Designing an antibody against a Streptomyces response regulator

A lysine stands on a helix of our target, with two leucines, a glutamate and an arginine close by. What should an antibody offer such a mixture of charged and oily surfaces? The target is a response regulator, or possibly one domain of it, from an unclassified Streptomyces, and the binder is an antibody Fv. Every structure and outcome here comes from computational prediction of the interface, and none has been measured.

The target sequence: MNTSPADSCSILIVDDMEENLIAFEAVLGPLHQHLVHARSGEQALKAMLRQEFAVVLLDVRMPGMDGFETAANIKRLDQTKDVPVILVTGTEPGADYTYRGYAIGAADFITKPIDPWVLRTKVNVFLDLYRKNRQLATRGQPSDADRLAEITEQLAQIELLLRNKPEAETAHLADRIAEVERAVGTLLPGRTGHYSA

The starting binder: VH: EVQLVESGGGLVKPGGSLKLSCAASGFTFTEYWMSWVRQTPEKRLEWVAMINRDGSQKYYPDSVKGRFTISRDNAKNTLYLQMSSLRSEDTAMYYCARVEVLKSFDYWGQGTLVTVSA VL: DIQMTQSPASQSASLGESVTITCLASQTIDEDLAWYQQKPGKSPQLLIYAADFLADGVPSRFSGSGSGTKFSFKISSLQAEDFVSYYCQQNDDYPLTFGGGTKLEIK

Structure prediction before any mutation:
Amino acid sequence: MNTSPADSCSILIVDDMEENLIAFEAVLGPLHQHLVHARSGEQALKAMLRQEFAVVLLDVRMPGMDGFETAANIKRLDQTKDVPVILVTGTEPGADYTYRGYAIGAADFITKPIDPWVLRTKVNVFLDLYRKNRQLATRGQPSDADRLAEITEQLAQIELLLRNKPEAETAHLADRIAEVERAVGTLLPGRTGHYSA
Amino acid sequence: EVQLVESGGGLVKPGGSLKLSCAASGFTFTEYWMSWVRQTPEKRLEWVAMINRDGSQKYYPDSVKGRFTISRDNAKNTLYLQMSSLRSEDTAMYYCARVEVLKSFDYWGQGTLVTVSA
Amino acid sequence: DIQMTQSPASQSASLGESVTITCLASQTIDEDLAWYQQKPGKSPQLLIYAADFLADGVPSRFSGSGSGTKFSFKISSLQAEDFVSYYCQQNDDYPLTFGGGTKLEIK
């Protein structure tokens, strides 16, 4: 699908190794989005203060400020805390490593060596969410409820797509999407703030 | 509320030693880098030391490197500055500062005075 | 070491006026500059980070700008409490360094 310049999103890629940044560029280039590089957690945070990103790809293993510390710092700043972070790991650690990533607030993770299809699929979820949010912000709404209903339907659709993929990498993301869908649903007209009310 | 309370300042002779402490409260101490910054009698601000979250990385300007050691005790929420081989130009108000993610200092204590004179 | 040259060292102004303070870096520091306010007898307080972002709770009459080597700090519509000292600080490279300060005095 061709993406017009007006629909282009920015993706931040954070890795201290030049060859890894080049590899990500090759995998993500077919998405025709603006790819921005950072070679440290500090450079990443500085870039995020200067422009919006639809998603951050963040290598865990970096000298100084590693990816876990960087993700925690992103989630601490009001300006950056809502940007989804995908952690990139070098091996398949145990469930404790995965739990750590999600406890910090990472949206997802991916294990090296990078499967191009898996990476593009994960990134495309966040690009679609970002575009929908931008569309709602720029069009002025006679009713927030209509916009929330559109978001809820989109999240449900994404959840169904994620559940039809290999479960090891997508099931928890589908669960997170369902959680967001329920939270958004409490804001629609005719619904209360009470759970199961 | 964030609070940083320095202590341990005083009068010391050149060549002497002194250990400063900073008690931190009101935030999760282990999530932040910490720093010491001093202010001279001429009102100049000088960065003195910085330490990362677990104390594995420590940074100093050349003026104090080898003489000062920053450390932290995360179980006690306390930052330290061990100063040795003190010189008259080390006379200053020493502030404990919390480091925000881009190396600005978003919270400062009230300071502890160190005077180095014969 | 990156030298920060802050000017003026002292400036007089009246309530309601605007003032601008300048910091020059001896080499490029991109946008890696913070501004601090220090009231007499008190510790410094962060006003601006990353050249132009206001810290939490800082009034909008304070602003910063600049990139590279030249940076400006502006106070619009001066209030009585603003007649204190101000410092810039670069955080691009170690050692972290401060400008010499500017004391703002009421006419």

The prefixes H: and L: mark the binder's heavy and light chains, and residues without a prefix belong to the target. Numbering runs sequentially along each chain and follows no antibody scheme.

Our lysine, Lys46, begins in a salt bridge with L:Asp32. Around it, CDR-H3 reaches Glu42, Leu45 and Leu49, while the light chain meets Arg50. Elsewhere, H:Trp33 and H:Arg53 engage Glu69. We compare each mutant with the current lead, initially this starting design.

Is binding better after H:K103R, or not? Better, the prediction says. The lysine in CDR-H3 forms a salt bridge with Glu42, and arginine keeps it while also packing against that glutamate, plausibly thanks to its broad, flat guanidinium group. Elsewhere, H:Trp33 settles against Gly64, and H:Gln57 hydrogen-bonds to the Gly64 backbone. This mutant becomes the current lead.

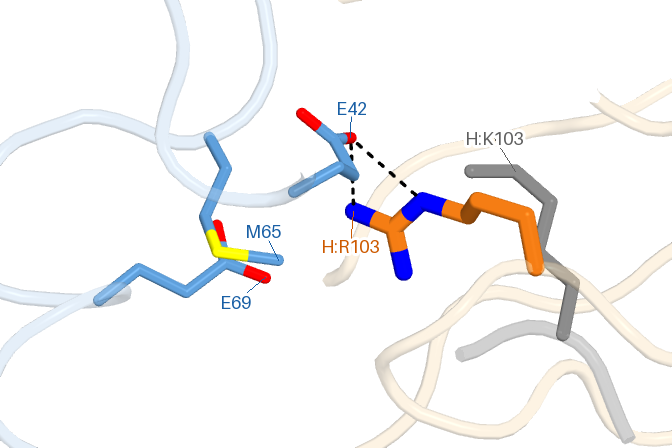
H:K103R beside Glu42, Met65 and Glu69, with the old side chain in gray, the new one in orange and target residues in blue. In every panel, a dashed line is a polar contact in that particular model; the text follows the consensus of the predictions, so the two can differ.

After H:R103F, how well does the binder bind? Probably far less well than before. Phenylalanine has no charge with which to replace the salt bridge to Glu42, which suggests that this position needs a cation. The model cannot place the mutant reliably, so we have no new contacts to inspect. Arginine stays.

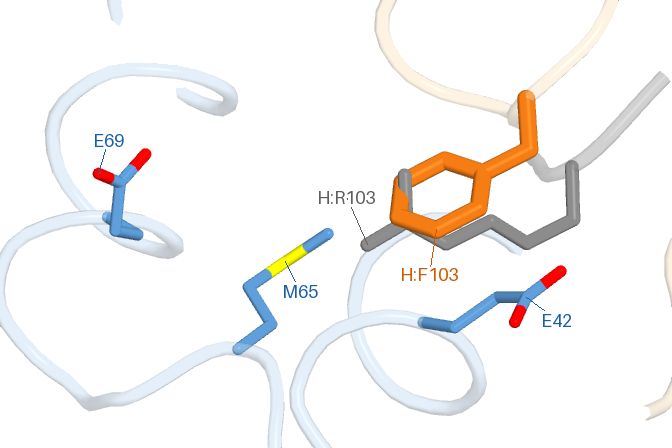
H:R103F with target residues Glu42, Met65 and Glu69.

Does L:F53Y disrupt association with the target? Yes, association is predicted to weaken. This CDR-L2 phenylalanine rests against Leu49 and Arg50, whereas tyrosine only grazes Leu49 and Gln79. The added hydroxyl may keep the ring from seating on a largely nonpolar surface, and we retain phenylalanine.

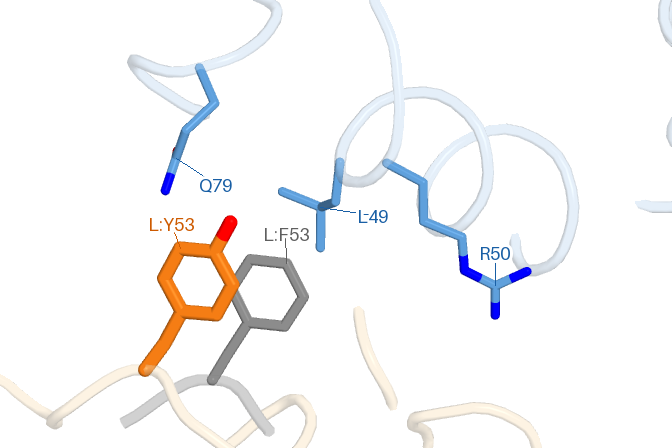
L:F53Y with target residues Leu49, Arg50 and Gln79.

Suppose L:F53E were introduced. What would happen to binding? It would probably weaken sharply. Glutamate could in principle pair with Arg50, but it gives up the ring that covers Leu49, and no trustworthy bound structure emerges. Together with the tyrosine result, this suggests that polarity is unwelcome here. The current lead stands.

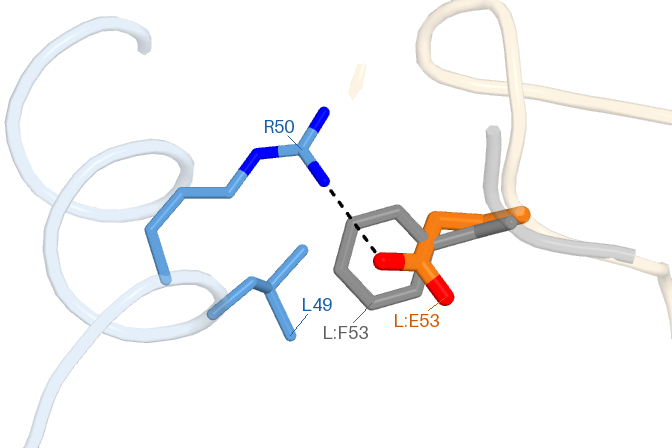
L:F53E with target residues Leu49 and Arg50.

Does H:L102H undermine what the current lead does well? Yes, predicted binding falls. In the current lead, this CDR-H3 leucine lies against Leu45 and Lys46. Histidine touches both and adds Leu49, which L:Tyr49 now contacts too. The extra contacts do not explain the decline, though burying a polar imidazole among leucines may be costly. We leave histidine behind.

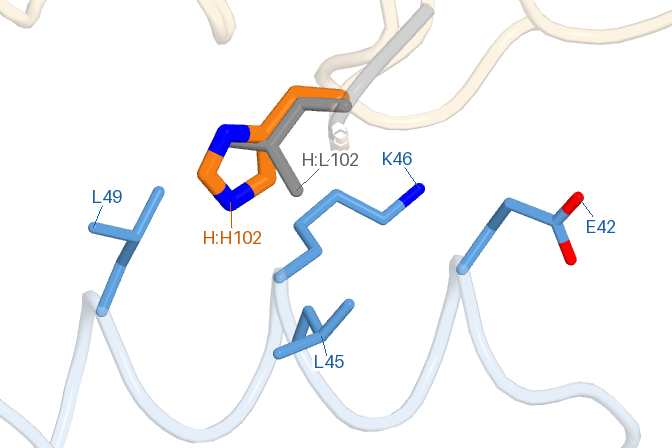
H:L102H with target residues Glu42, Leu45, Lys46 and Leu49.

Is binding better after H:L102Y, or not? Better, according to the model. Tyrosine extends the leucine's packing from Leu45 and Lys46 to Leu49, and it makes a backbone hydrogen bond with Lys46. L:Asn91 also gains a hydrogen bond to that lysine. Histidine reaches the same three residues, so the advantage may lie in tyrosine's larger, more hydrophobic ring. We carry this substitution forward.

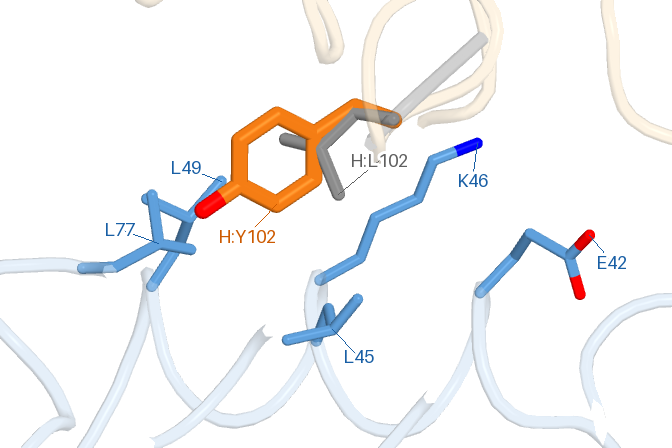
H:L102Y with target residues Glu42, Leu45, Lys46, Leu49 and Leu77.

After H:Y32S + L:E31Y + L:D92N, how well does the binder bind? Probably better than before. Position H:32, in CDR-H1, has no stable target contact with either side chain. In CDR-L1, L:Tyr31 lies against Arg50 as the glutamate did, and aromatic rings generally make good partners for arginine. In CDR-L3, L:Asn92 brushes Lys46, where the aspartate had no lasting contact.

Meanwhile, H:Trp33 gains packing on Met65, and L:Asn91 gains a backbone hydrogen bond with Lys46 as H:Tyr102 loses its own. We cannot credit any one substitution, and all three enter the current lead.

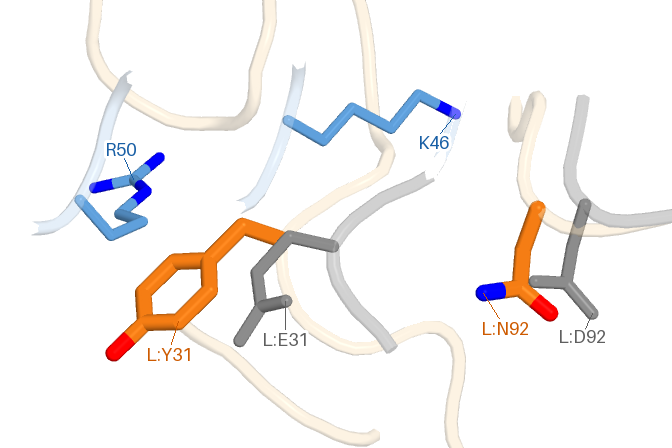
L:E31Y + L:D92N with target residues Lys46 and Arg50.

Does H:R53I disrupt association with the target? No, predicted association is about the same. The CDR-H2 arginine both packs against Glu69 and forms a salt bridge with it. Isoleucine keeps only the packing, while H:Asn52 picks up a hydrogen bond to the Gly64 backbone. Either the salt bridge contributes little or the new bond compensates. With no clear gain, arginine remains.

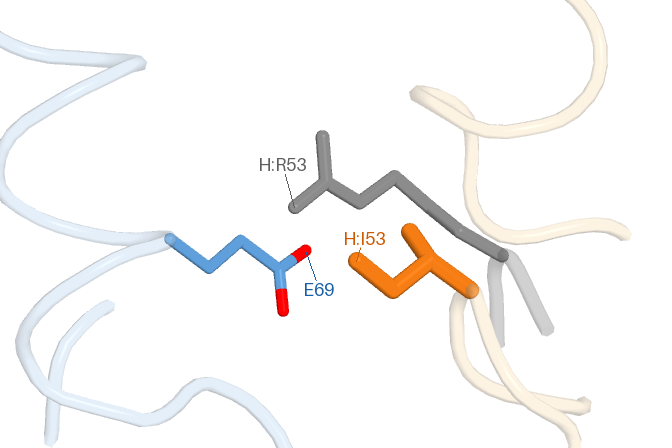
H:R53I with target residue Glu69.

Suppose L:D32E were introduced. What would happen to binding? It would probably become much weaker. Glutamate preserves the aspartate's packing and salt bridge with Lys46, but L:Asn91 loses its backbone hydrogen bond to the lysine. One extra methylene may be enough to disturb a closely fitted arrangement, although these contacts only partly explain so large a drop. We keep aspartate.

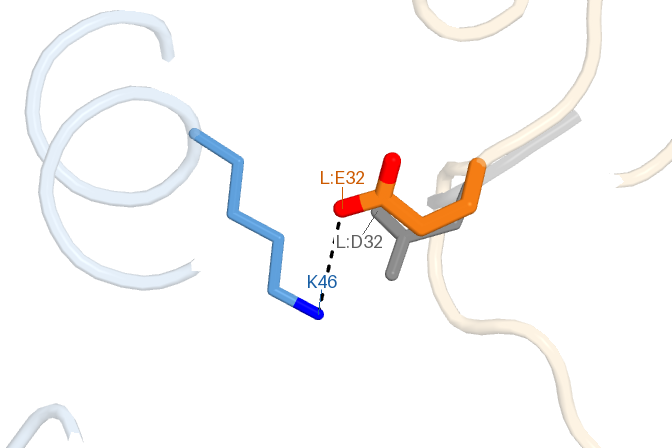
L:D32E with target residue Lys46.

Does H:Y102D undermine what the current lead does well? Yes, the model expects weaker binding. Tyrosine spans Leu45, Lys46 and Leu49, but aspartate touches only the lysine, without a salt bridge, and L:Asn91 loses a hydrogen bond to Lys46. A new salt bridge from H:Glu100 to Arg76 and packing of H:Val101 on Met65 do not make up the difference. Covering the leucines appears to matter more than offering another acid, so tyrosine stays.

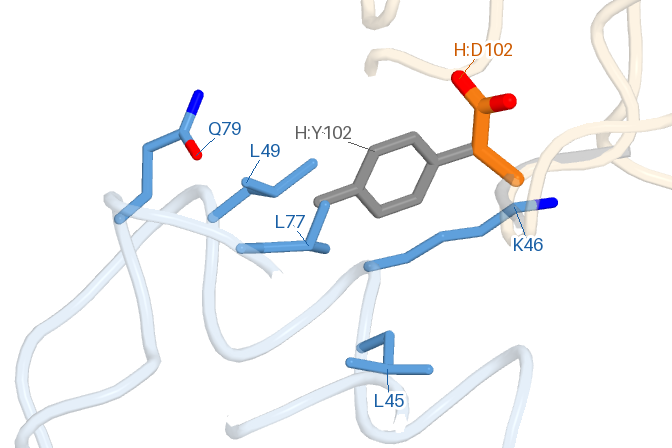
H:Y102D with target residues Leu45, Lys46, Leu49, Leu77 and Gln79.

Is binding better after H:R53Y + H:Y102L + L:F53I, or not? No, it is predicted to be far worse. H:Tyr53 packs against Glu69 without the arginine's salt bridge, and H:Trp33 loses Met65. H:Leu102 and L:Ile53 touch the same residues as the rings they replace, though perhaps less fully. The earlier preference for tyrosine over leucine at H:102 fits this result, but we cannot divide the blame. None of the three is kept.

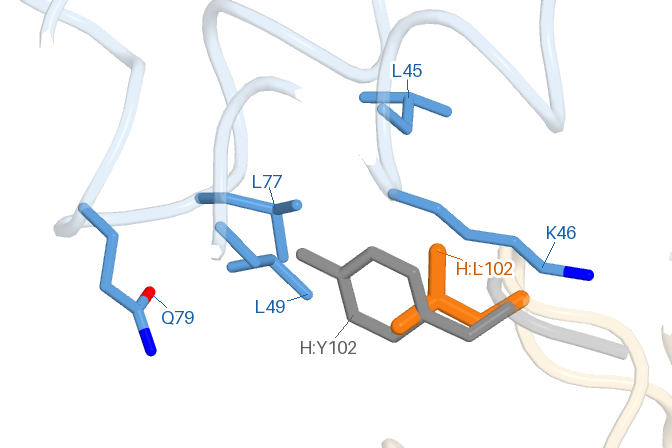
H:Y102L, one of the three substitutions, with target residues Leu45, Lys46, Leu49, Leu77 and Gln79.

After L:A50R, how well does the binder bind? Probably much less well. This CDR-L2 alanine sits close enough to Arg50 for a backbone hydrogen bond. The mutant's placement is too uncertain to read, but a long cation beside Arg50 and Lys46 could bring both crowding and repulsion. Alanine is retained.

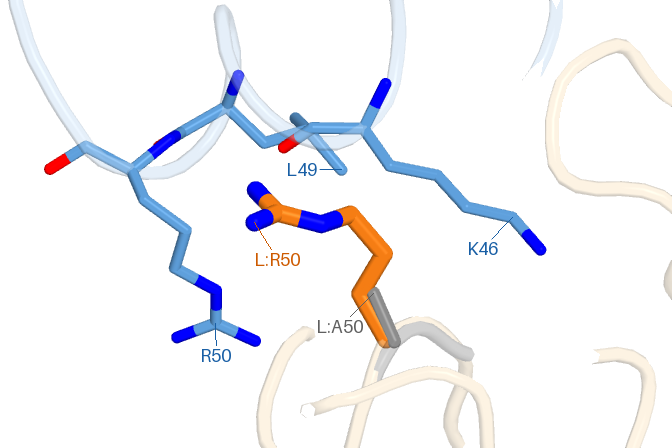
L:A50R laid onto the earlier design's pose, with target residues Lys46, Leu49 and Arg50.

Does L:N91Y disrupt association with the target? Yes, in the prediction it does. The CDR-L3 asparagine makes both side-chain and backbone hydrogen bonds with Lys46, and tyrosine trades them for simple packing. The lysine seems to be better served here by a compact polar partner, so asparagine stays.

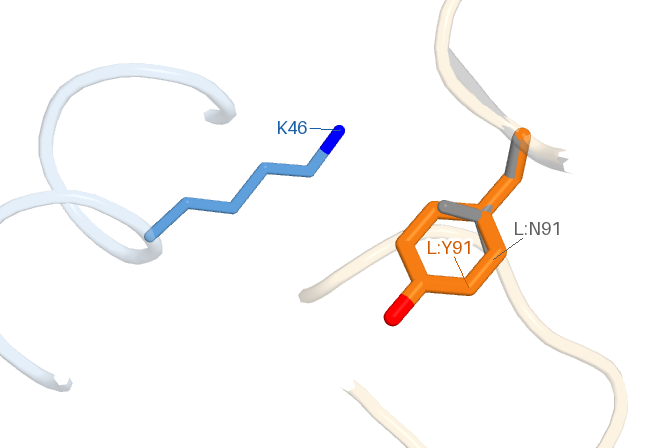
L:N91Y with target residue Lys46, the old binder laid onto the new pose.

Suppose L:Y49H were introduced. What would happen to binding? Probably little change at all. This framework tyrosine has no consistent target contact in the current lead, and histidine merely skims Leu49. The position appears peripheral, and the substitution is not adopted.

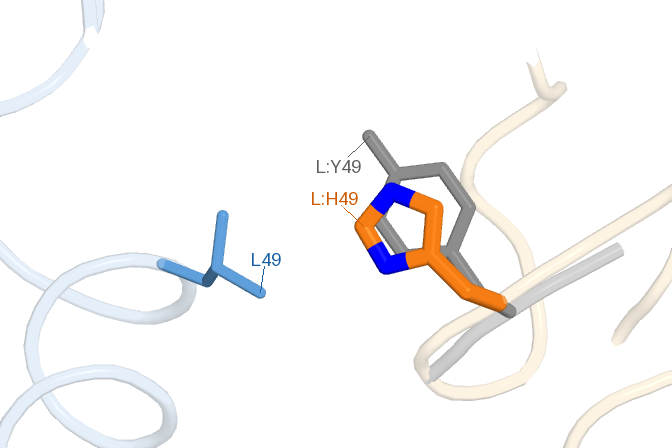
L:Y49H with target residue Leu49.

The best design overall therefore carries H:Y32S + H:L102Y + H:K103R + L:E31Y + L:D92N. It is predicted to bind far better than the starting design, and its interface is modelled with confidence.

Its sequence: VH: EVQLVESGGGLVKPGGSLKLSCAASGFTFTESWMSWVRQTPEKRLEWVAMINRDGSQKYYPDSVKGRFTISRDNAKNTLYLQMSSLRSEDTAMYYCARVEVYRSFDYWGQGTLVTVSA VL: DIQMTQSPASQSASLGESVTITCLASQTIDYDLAWYQQKPGKSPQLLIYAADFLADGVPSRFSGSGSGTKFSFKISSLQAEDFVSYYCQQNNDYPLTFGGGTKLEIK

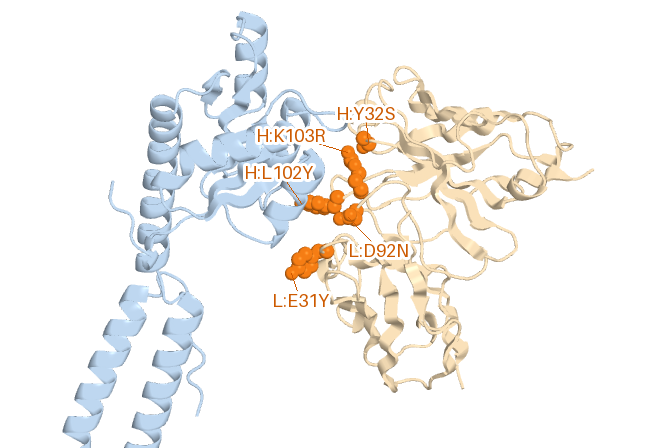
The whole final complex, with the target in pale blue, the binder in pale orange and side chains that differ from the start as orange spheres.

So what does this target want from a binder? Around Lys46, the predictions favor short polar partners, with aspartate at L:32 for the salt bridge and asparagine at L:91 for hydrogen bonds. Over Leu45 and Leu49, they favor broad rings, tyrosine at H:102 and phenylalanine at L:53, with H:Val101 packing alongside. Opposite Glu42, they favor a cation at H:103, preferably arginine.

Arg50 is met by a small L:Ala50, an acidic L:Asp52 and an aromatic L:Tyr31, while H:Trp33 and H:Gln57 hold the region around Gly64, Met65 and Glu69. Of these binder positions, only L:50 is tested alone. H:53 and L:49 each tolerate at least one alternative.

The predictions argue against acids or histidine at H:102, added polarity at L:53, an uncharged ring at H:103, a bulky cation at L:50, and larger side chains at L:32 or L:91, even when the charge is preserved.